The target was the toxin MazF, from Pseudomonadota.

Target sequence: MRRGDLVSLPLATVDGAPRLALVIQSDLFAAHPSVTILPVTHEVRNTPLFRVPVNPGERNGLDKPCEVMADKAQTVARSTVGDLLGHLAEEDMLAVSRALAVFLGVV

Starting nanobody, numbered sequentially along the chain: QVQLVESGGALVQPGGSLRLSCAASGFTISGSVLRWYRQAPGKEREWVAGMGSKGGYISYEDSVKGRFTISRDDARNTVYLQMNSLKPEDTAVYYCNVYSGDNYWGQGTQVTVSS

This is the structural model for those sequences.
């Protein structure tokens, strides 16, 4: 499990389906018993600043457009992470990192 | 030596069925993301089907939903794509992809759907 991996959270269901999440935790902390993620939603609203649009891509495992919620960072136990689905492209991870930095005020 | 080998591509009539196989060697597919792609002549390679690392979260490209089924056999270290109700637009080279931090690709198998 690496930063940029798209995963499922089977204990955090939305409409009976496991929630999608993007791993944002640094690979330097891969042995840590918890992992910090951003939720991913198929409910595309095209709202500003905190929602990063991501489309289906060759390696990300998405089947339809979604948004990464840069305003909703969560830390969960690694044992609660379900499937690995894919990995976001570097340009999408750059967009996510920028949105998160703005939201967290670390610019 | 890490290798993925696809097989089962053939010439079939419209409405026919094929089962593609992707045999892995040098690593196990258990715990890996499993995917099928295809590339038609003159087109970009497109994602067709995927399965999450634990066998959950199966997904398909819209044009193949209900006709194609991805599956795995961990004992045989093999990924499958069952293709039913084949159409001329399904004609392509089909590629297996396995991701577990590293990406592994097969060399592809040709599927031709023609009367």
């Amino acid at each position: 499990m690496r930063r940029g991996d798209l995963v499922s959270l089977p204990l955090a269901t939305v409409d009976g389906a496991p929630r999608l999440a993007l791993v944002i935790q640094s690979d330097l902390f891969a042995a840590h018993p918890s992992v910090t993620i951003l939720p991913v939603t198929h409910e595309v609203r095209n709202t500003p600043l905190f929602r990063v649009p991501v489309n289906p891509g060759e390696r990300n495992g998405l089947d339809k457009p979604c948004e990464v919620m840069a305003d909703k960072a969560q830390t969960v136990a690694r044992s609660t992470v379900g499937d690995l689905l894919g990995h976001l492209a570097e340009e999408d991870m750059l967009a996510v990192s920028r949105a998160l930095a703005v939201f967290l005020g670390v610019v | 030596q890490v290798q993925l080998v696809e097989s089962g591509g053939a010439l079939v009539q419209p409405g026919g069925s094929l089962r593609l196989s992707c045999a892995a060697s040098g690593f196990t597919i258990s715990g890996s993301v499993l995917r099928w792609y295809r590339q038609a002549p003159g087109k970009e390679r497109e994602w067709v089907a995927g399965m999450g690392s634990k066998g959950g979260y199966i997904s398909y490209e819209d044009s193949v939903k209900g006709r194609f089924t991805i599956s795995r056999d961990d004992a045989r270290n093999t990924v499958y794509l069952q293709m039913n109700s084949l159409k001329p637009e399904d004609t392509a080279v089909y590629y297996c992809n396995v991701y577990s931090g590293d990406n592994y690709w097969g060399q592809g198998t040709q599927v031709t759907v023609s009367s």

All structures and effects described here were computed, and none has been confirmed by experiment.

The first candidate carried Gly52Pro, in the binder's CDR2, where the glycine only grazed the target's Asp83, Leu84 and Leu85. Predicted affinity fell, and the variant could not be placed on the target with confidence. Glycine has no side chain and can adopt backbone angles closed to other residues, so proline may have taken away either room or a shape the loop needed. The starting design remained the parent sequence.

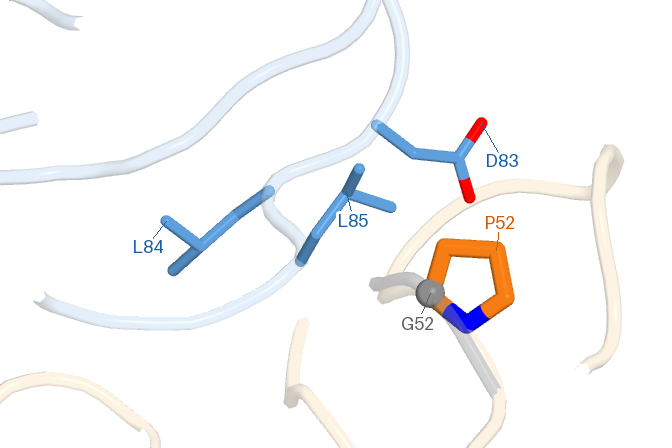
Gly52Pro overlaid on the parent's pose near target Asp83, Leu84 and Leu85, with the old side chain in gray, the new one in orange and target residues in blue. Dashes in these pictures mark polar contacts in a single prediction; some don't hold up in repeat predictions, and the text doesn't count them.

Next door in CDR2 came Ser53Asp. The serine lay against the target's Leu84 and hydrogen-bonded to its backbone, while its own backbone bonded to Asp83 and Leu84. Predicted affinity rose sharply, and this became the parent sequence. Aspartate kept the Leu84 interactions, although it put a negative charge near Asp83. Elsewhere, the binder's Arg35 gained hydrogen bonds to the backbone of Glu58 and Leu85, and its Lys54 gained one to the backbone of Gly82, while some contacts of Lys54 and Ser59 were lost. A short hydrogen-bond acceptor may have seated the loop better, enough to outweigh the charge repulsion.

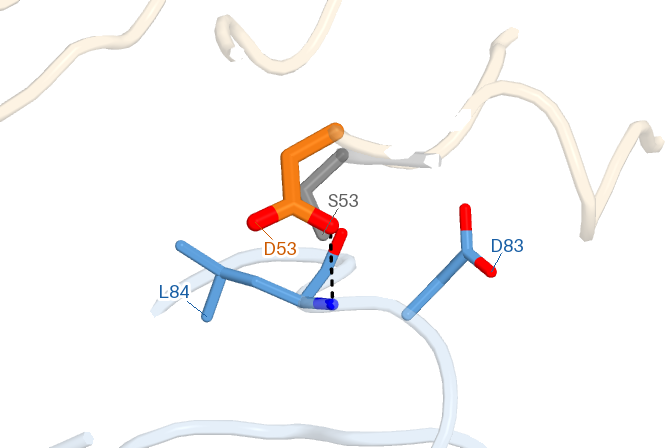
Ser53Asp beside target Asp83 and Leu84.

In CDR3, Tyr99Phe removed the hydroxyl from a tyrosine that was hydrogen-bonded to the target's Arg2. The predicted effect was positive, and the mutation was carried forward. Phenylalanine gave up that bond and rested against Gly86 and His87 on a target strand. This spot seemed to value a flat, nonpolar ring more than a polar tip.

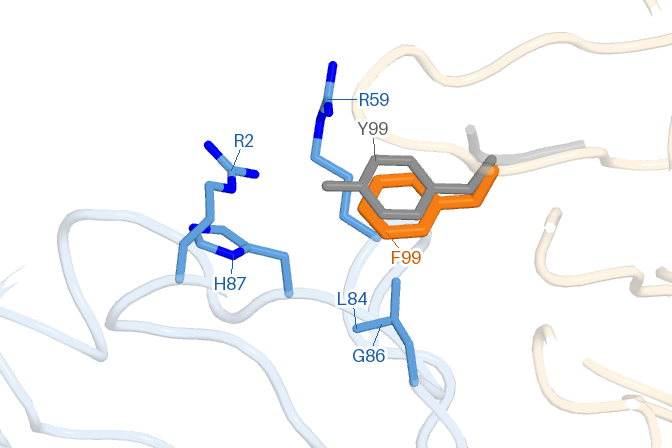
Tyr99Phe among target Arg2, Arg59, Leu84, Gly86 and His87.

Tyr57Thr shrank a CDR2 residue whose ring spread across the target's Ser8, Pro18, Leu20, Asp83 and Leu85. Predicted affinity was essentially unchanged, so the parent kept its tyrosine. Threonine no longer reached Pro18 or Leu20, but it stayed against the rest, hydrogen-bonded to Ser8, and bonded to Asp83 through its backbone. The polar interactions may have made up for the smaller nonpolar surface.

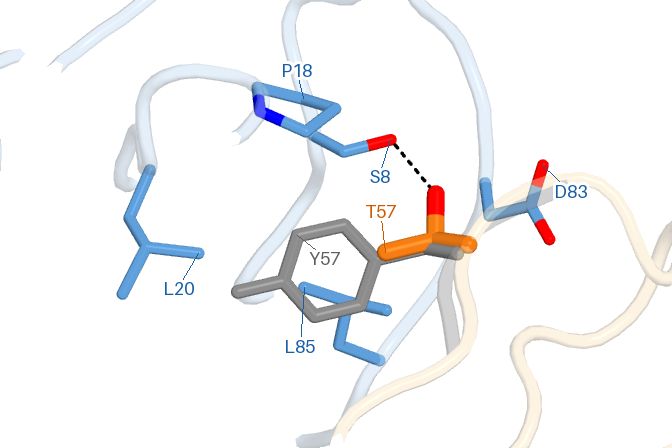
Tyr57Thr facing target Ser8, Pro18, Leu20, Asp83 and Leu85.

The next candidate combined Lys54Glu in CDR2 with Asn103Asp in CDR3. Lys54 had hydrogen-bonded to the backbone of the target's Gly82 and, through its own backbone, to Asp83. Asn103 had bonded to the backbone of Glu58 and leaned on Arg59. The pair was expected to hurt badly and was dropped. No reliable model of the complex emerged. Both mutations added negative charge near acidic target residues, Asp83 and Glu58, so repulsion was plausible, but the blame could not be assigned to either one.

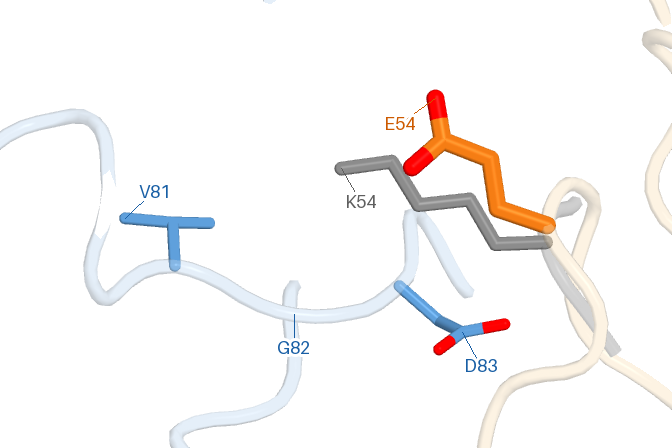
Lys54Glu overlaid on the parent's pose near target Val81, Gly82 and Asp83.

Asp53Ile returned to the CDR2 aspartate, which touched the target's Leu84, hydrogen-bonded to its backbone and sat close to Asp83. Predicted affinity dropped steeply, leaving the binding mode uncertain, and the aspartate stayed. Isoleucine removed the clash of charges, but its branched, nonpolar side chain cannot form the hydrogen bond that both serine and aspartate had made. That bond, or the fit of a small residue, probably mattered more.

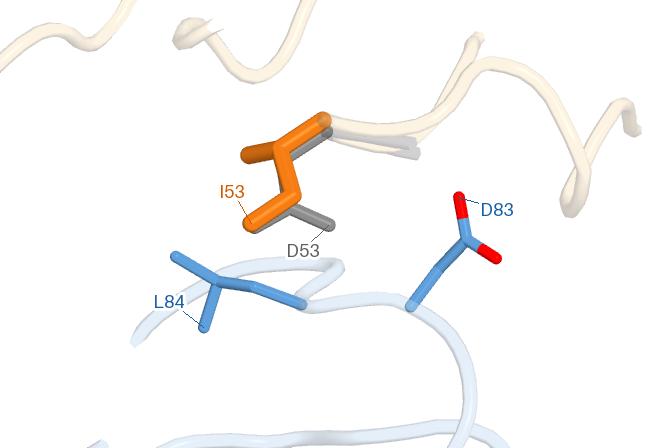
Asp53Ile overlaid on the parent's pose beside target Asp83 and Leu84.

Arg35Ile in CDR1 was then paired with Tyr57Arg in CDR2. Arg35 had been hydrogen-bonding to the backbone of the target's Glu58, Arg59 and Leu85, and Tyr57 had covered the patch around Ser8, Leu20 and Leu85. The predicted effect was strongly negative, and neither mutation was kept. The variant had no dependable placement on the target. Isoleucine could not reproduce a bridge between separate stretches of target backbone, and arginine brought charge to a largely nonpolar patch. Either change, or both, could have been responsible.

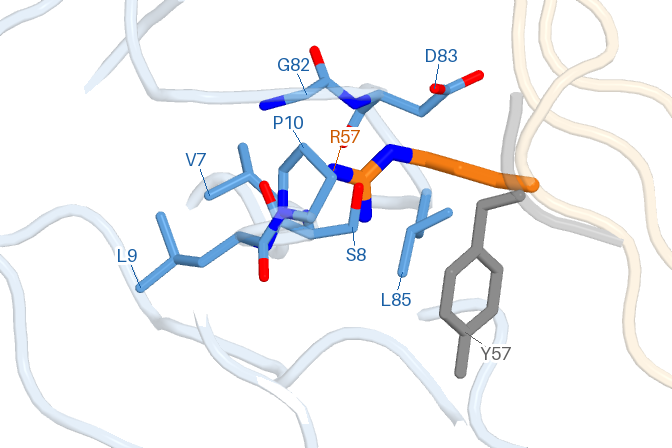
Tyr57Arg overlaid on the parent's pose near target residues including Ser8, Pro10, Asp83 and Leu85.

Gly52Leu put a large nonpolar side chain on the CDR2 glycine that skimmed the target's Asp83, Leu84 and Leu85. It was expected to hurt a great deal and was set aside. As with proline, the complex could not be modelled convincingly. Nearby leucines on the target might look like natural partners, but there was probably no space for another where the chains ran so close.

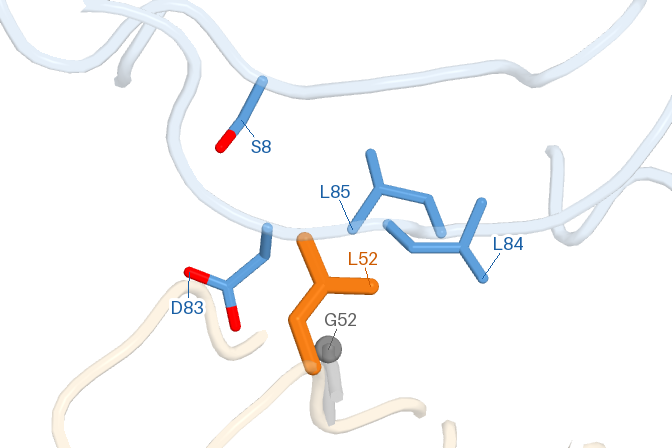
Gly52Leu overlaid on the parent's pose near target Ser8, Asp83, Leu84 and Leu85.

Asn103Ile changed the CDR3 asparagine that hydrogen-bonded to the backbone of the target's Glu58 and touched Arg59. This was expected to help, and it joined the parent sequence. Isoleucine lost the hydrogen bond but lay against both residues, and the binder's Arg35 picked up a contact with Gly61. Glutamate and arginine have nonpolar stems beneath their charged ends, which likely gave a hydrophobic side chain something to rest on.

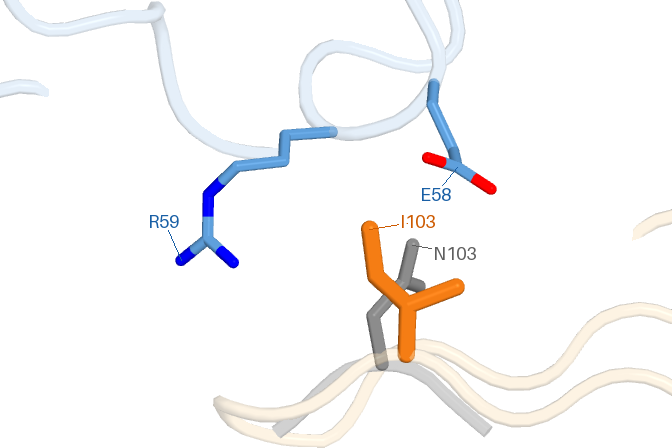
Asn103Ile beside target Glu58 and Arg59.

In CDR1, Val33Leu lengthened a side chain that nestled against the target's Leu84 and Leu85. Predicted affinity fell sharply, so valine was retained. Leucine touched the same residues, and the binder's Phe99 gained a contact with Arg59. However, the binder's Arg35 lost its hydrogen bonds to the backbone of Arg59 and Leu85, along with its contact with Gly61. The extra bulk appeared to disturb that nearby network, a cost invisible in the contacts of position 33 alone.

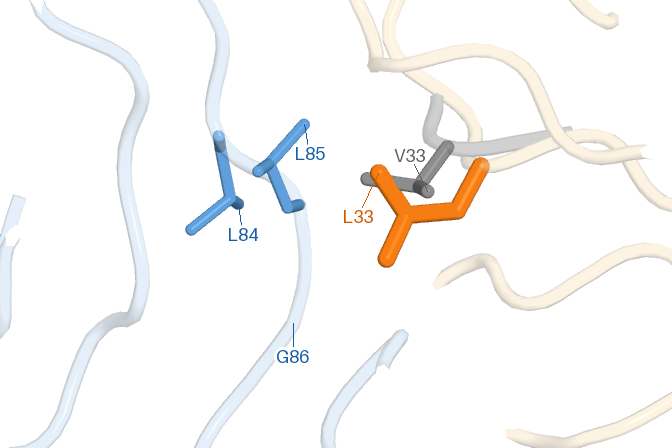
Val33Leu facing target Leu84, Leu85 and Gly86.

Gly101Arg altered a CDR3 glycine whose backbone hydrogen-bonded to the target's Arg59. The predicted effect was neutral, and the parent sequence stood. The bond disappeared and the arginine only brushed Arg59, suggesting that the bond was dispensable and that the side chain had room away from the target.

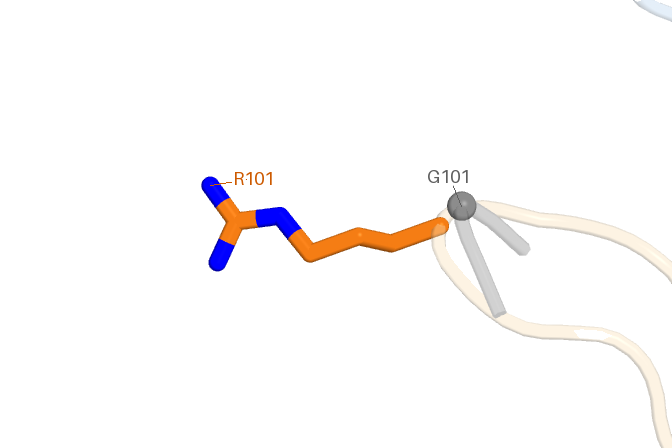
Gly101Arg, with no target residue close enough to be drawn.

Ile103Leu reshaped the CDR3 side chain lying along the target's Glu58 and Arg59. Predicted affinity held about steady, and isoleucine stayed. Leucine kept the contact with Glu58 but not with Arg59. Nonpolar character seemed to count for more here than the exact branching.

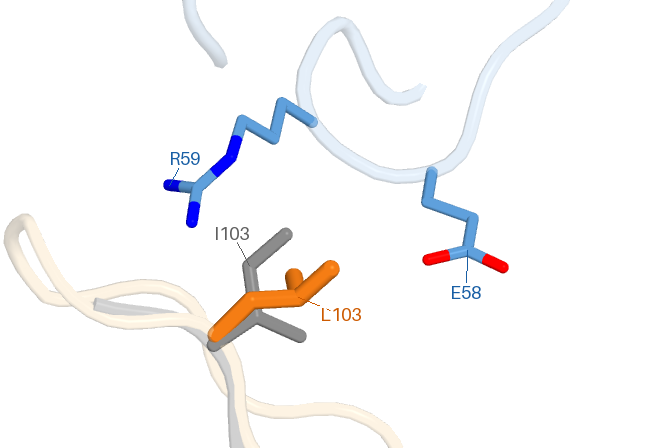
Ile103Leu beside target Glu58 and Arg59.

Gly101Asn placed a small polar side chain on the CDR3 glycine that bonded through its backbone to the target's Arg59. It was expected to make no real difference and was not adopted. Like arginine, asparagine lost the bond and made only glancing contact, which again pointed to a tolerant position at the edge of the interface.

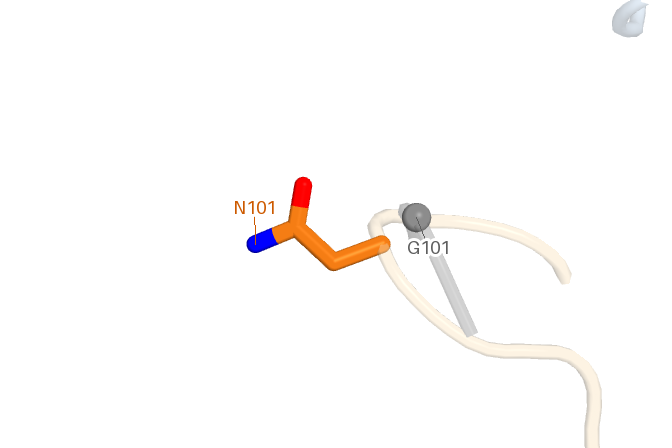
Gly101Asn, with no target residue near enough to appear.

Tyr57Asn replaced the CDR2 ring that covered the target's Ser8, Pro18, Leu20, Asp83 and Leu85, at a position whose backbone also bonded to Asp83. The predicted effect was negative, so tyrosine remained. Asparagine hydrogen-bonded to Ser8 and touched Asp83 and Leu85, much as threonine had. Unlike threonine, it lacked both the snug fit against Ser8 and the backbone bond to Asp83. A bond to Ser8 alone apparently could not pay for losing the ring.

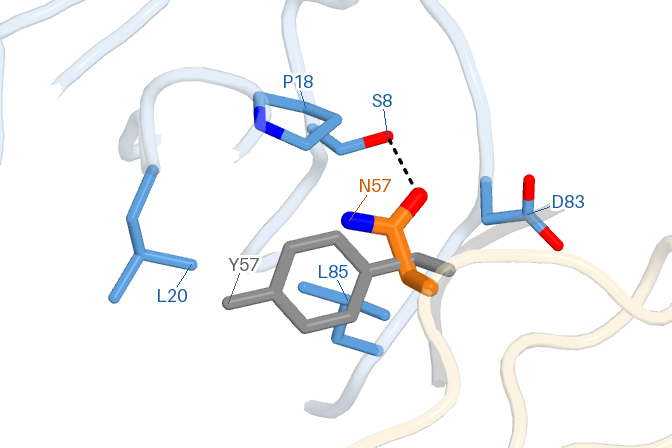
Tyr57Asn facing target Ser8, Pro18, Leu20, Asp83 and Leu85.

Another candidate brought together Ser30Arg in CDR1 and Gly56Arg in CDR2. Ser30 had no consistent contact with the target, and Gly56 hydrogen-bonded to Asp83 through its backbone. Predicted affinity rose, and both mutations entered the parent sequence. Arg30 still made no lasting contact and Arg56 kept the same backbone bond, so the contacts did not explain the gain. Added positive charge near Asp83 may have contributed, but neither mutation was tested alone.

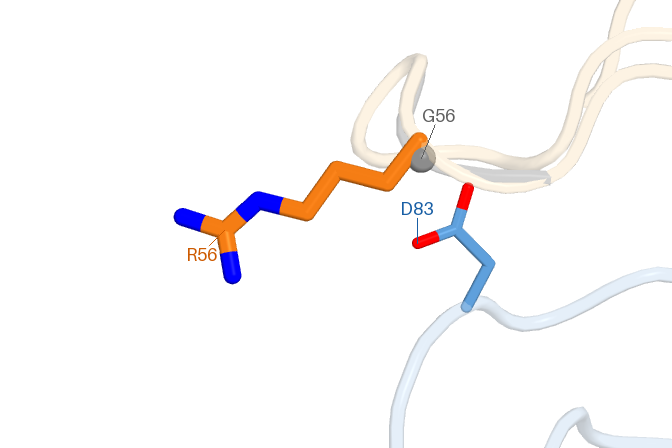
Gly56Arg beside target Asp83.

Asp53Lys reversed the charge of the CDR2 residue that sat near the target's Asp83 and hydrogen-bonded to the backbone of Leu84. The predicted effect was severely negative, and the mutation was discarded. The variant's position on the target became unclear. Lysine might seem a good partner for Asp83, but it is long and cannot accept a hydrogen bond with its side chain. Together with isoleucine, it suggested that size and bonding to Leu84 outweighed charge here.

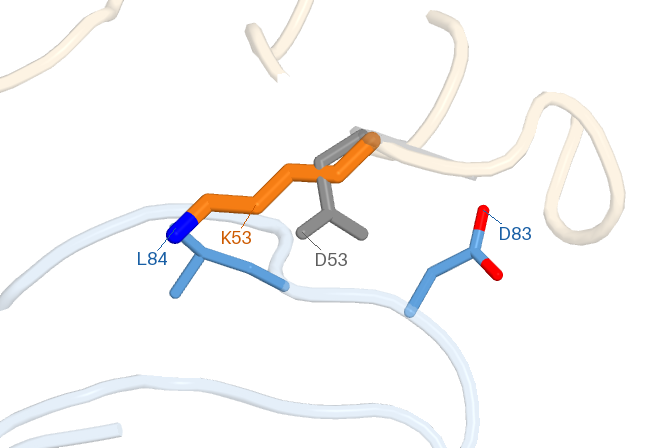
Asp53Lys overlaid on the parent's pose beside target Asp83 and Leu84.

Gly52Ile added a branched side chain where CDR2 passed lightly over the target's Asp83, Leu84 and Leu85. Predicted affinity plunged, and the glycine stayed. Once more there was no trustworthy model of the complex. Proline, leucine and isoleucine had all been unfavorable, consistent with a tight space or a loop shape that depends on glycine.

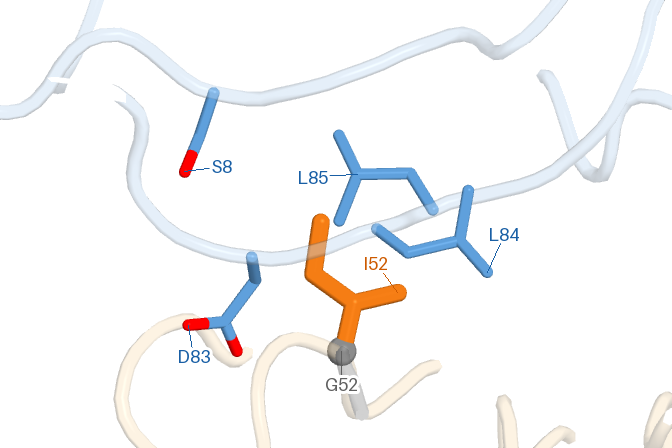
Gly52Ile overlaid on the parent's pose near target Ser8, Asp83, Leu84 and Leu85.

The best design carried Ser30Arg, Ser53Asp, Gly56Arg, Tyr99Phe and Asn103Ile. Its interface was modelled with confidence, and its predicted affinity was far above that of the starting nanobody.

Final sequence: QVQLVESGGALVQPGGSLRLSCAASGFTIRGSVLRWYRQAPGKEREWVAGMGDKGRYISYEDSVKGRFTISRDDARNTVYLQMNSLKPEDTAVYYCNVFSGDIYWGQGTQVTVSS

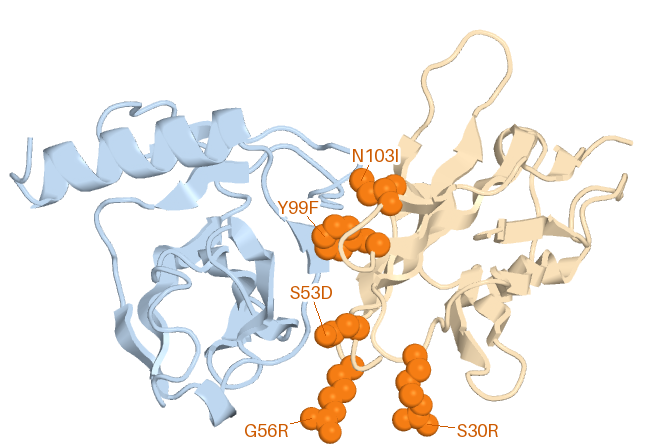
The whole final complex, with the target in pale blue, the binder in pale orange and the side chains that differ from the start as orange spheres.

On this target, the predictions favored a binder that gripped the stretch from Gly82 to His87 and the loop around Glu58 and Arg59. CDR2 held the first of these, with the backbone of binder residues 54 to 57 bonding to the target's Asp83 and a short, polar residue at 53, preferably aspartate, bonding to Leu84. The binder's Arg35 linked the two regions through the target's backbone, beside a compact valine at 33. Nonpolar side chains were favored in CDR3: phenylalanine at 99 against the target's Gly86 and His87, and isoleucine or leucine at 103 against Glu58. Binder position 57 accepted tyrosine or threonine, 101 was permissive, and arginines at 30 and 56 were favorable as a pair.

The predictions argued against replacing the binder's Gly52 with proline or a bulky residue, enlarging Val33 to leucine, putting isoleucine or lysine at 53, or using asparagine at 57. They also disfavored acidic residues at 54 and 103 together, and Arg35Ile combined with Tyr57Arg.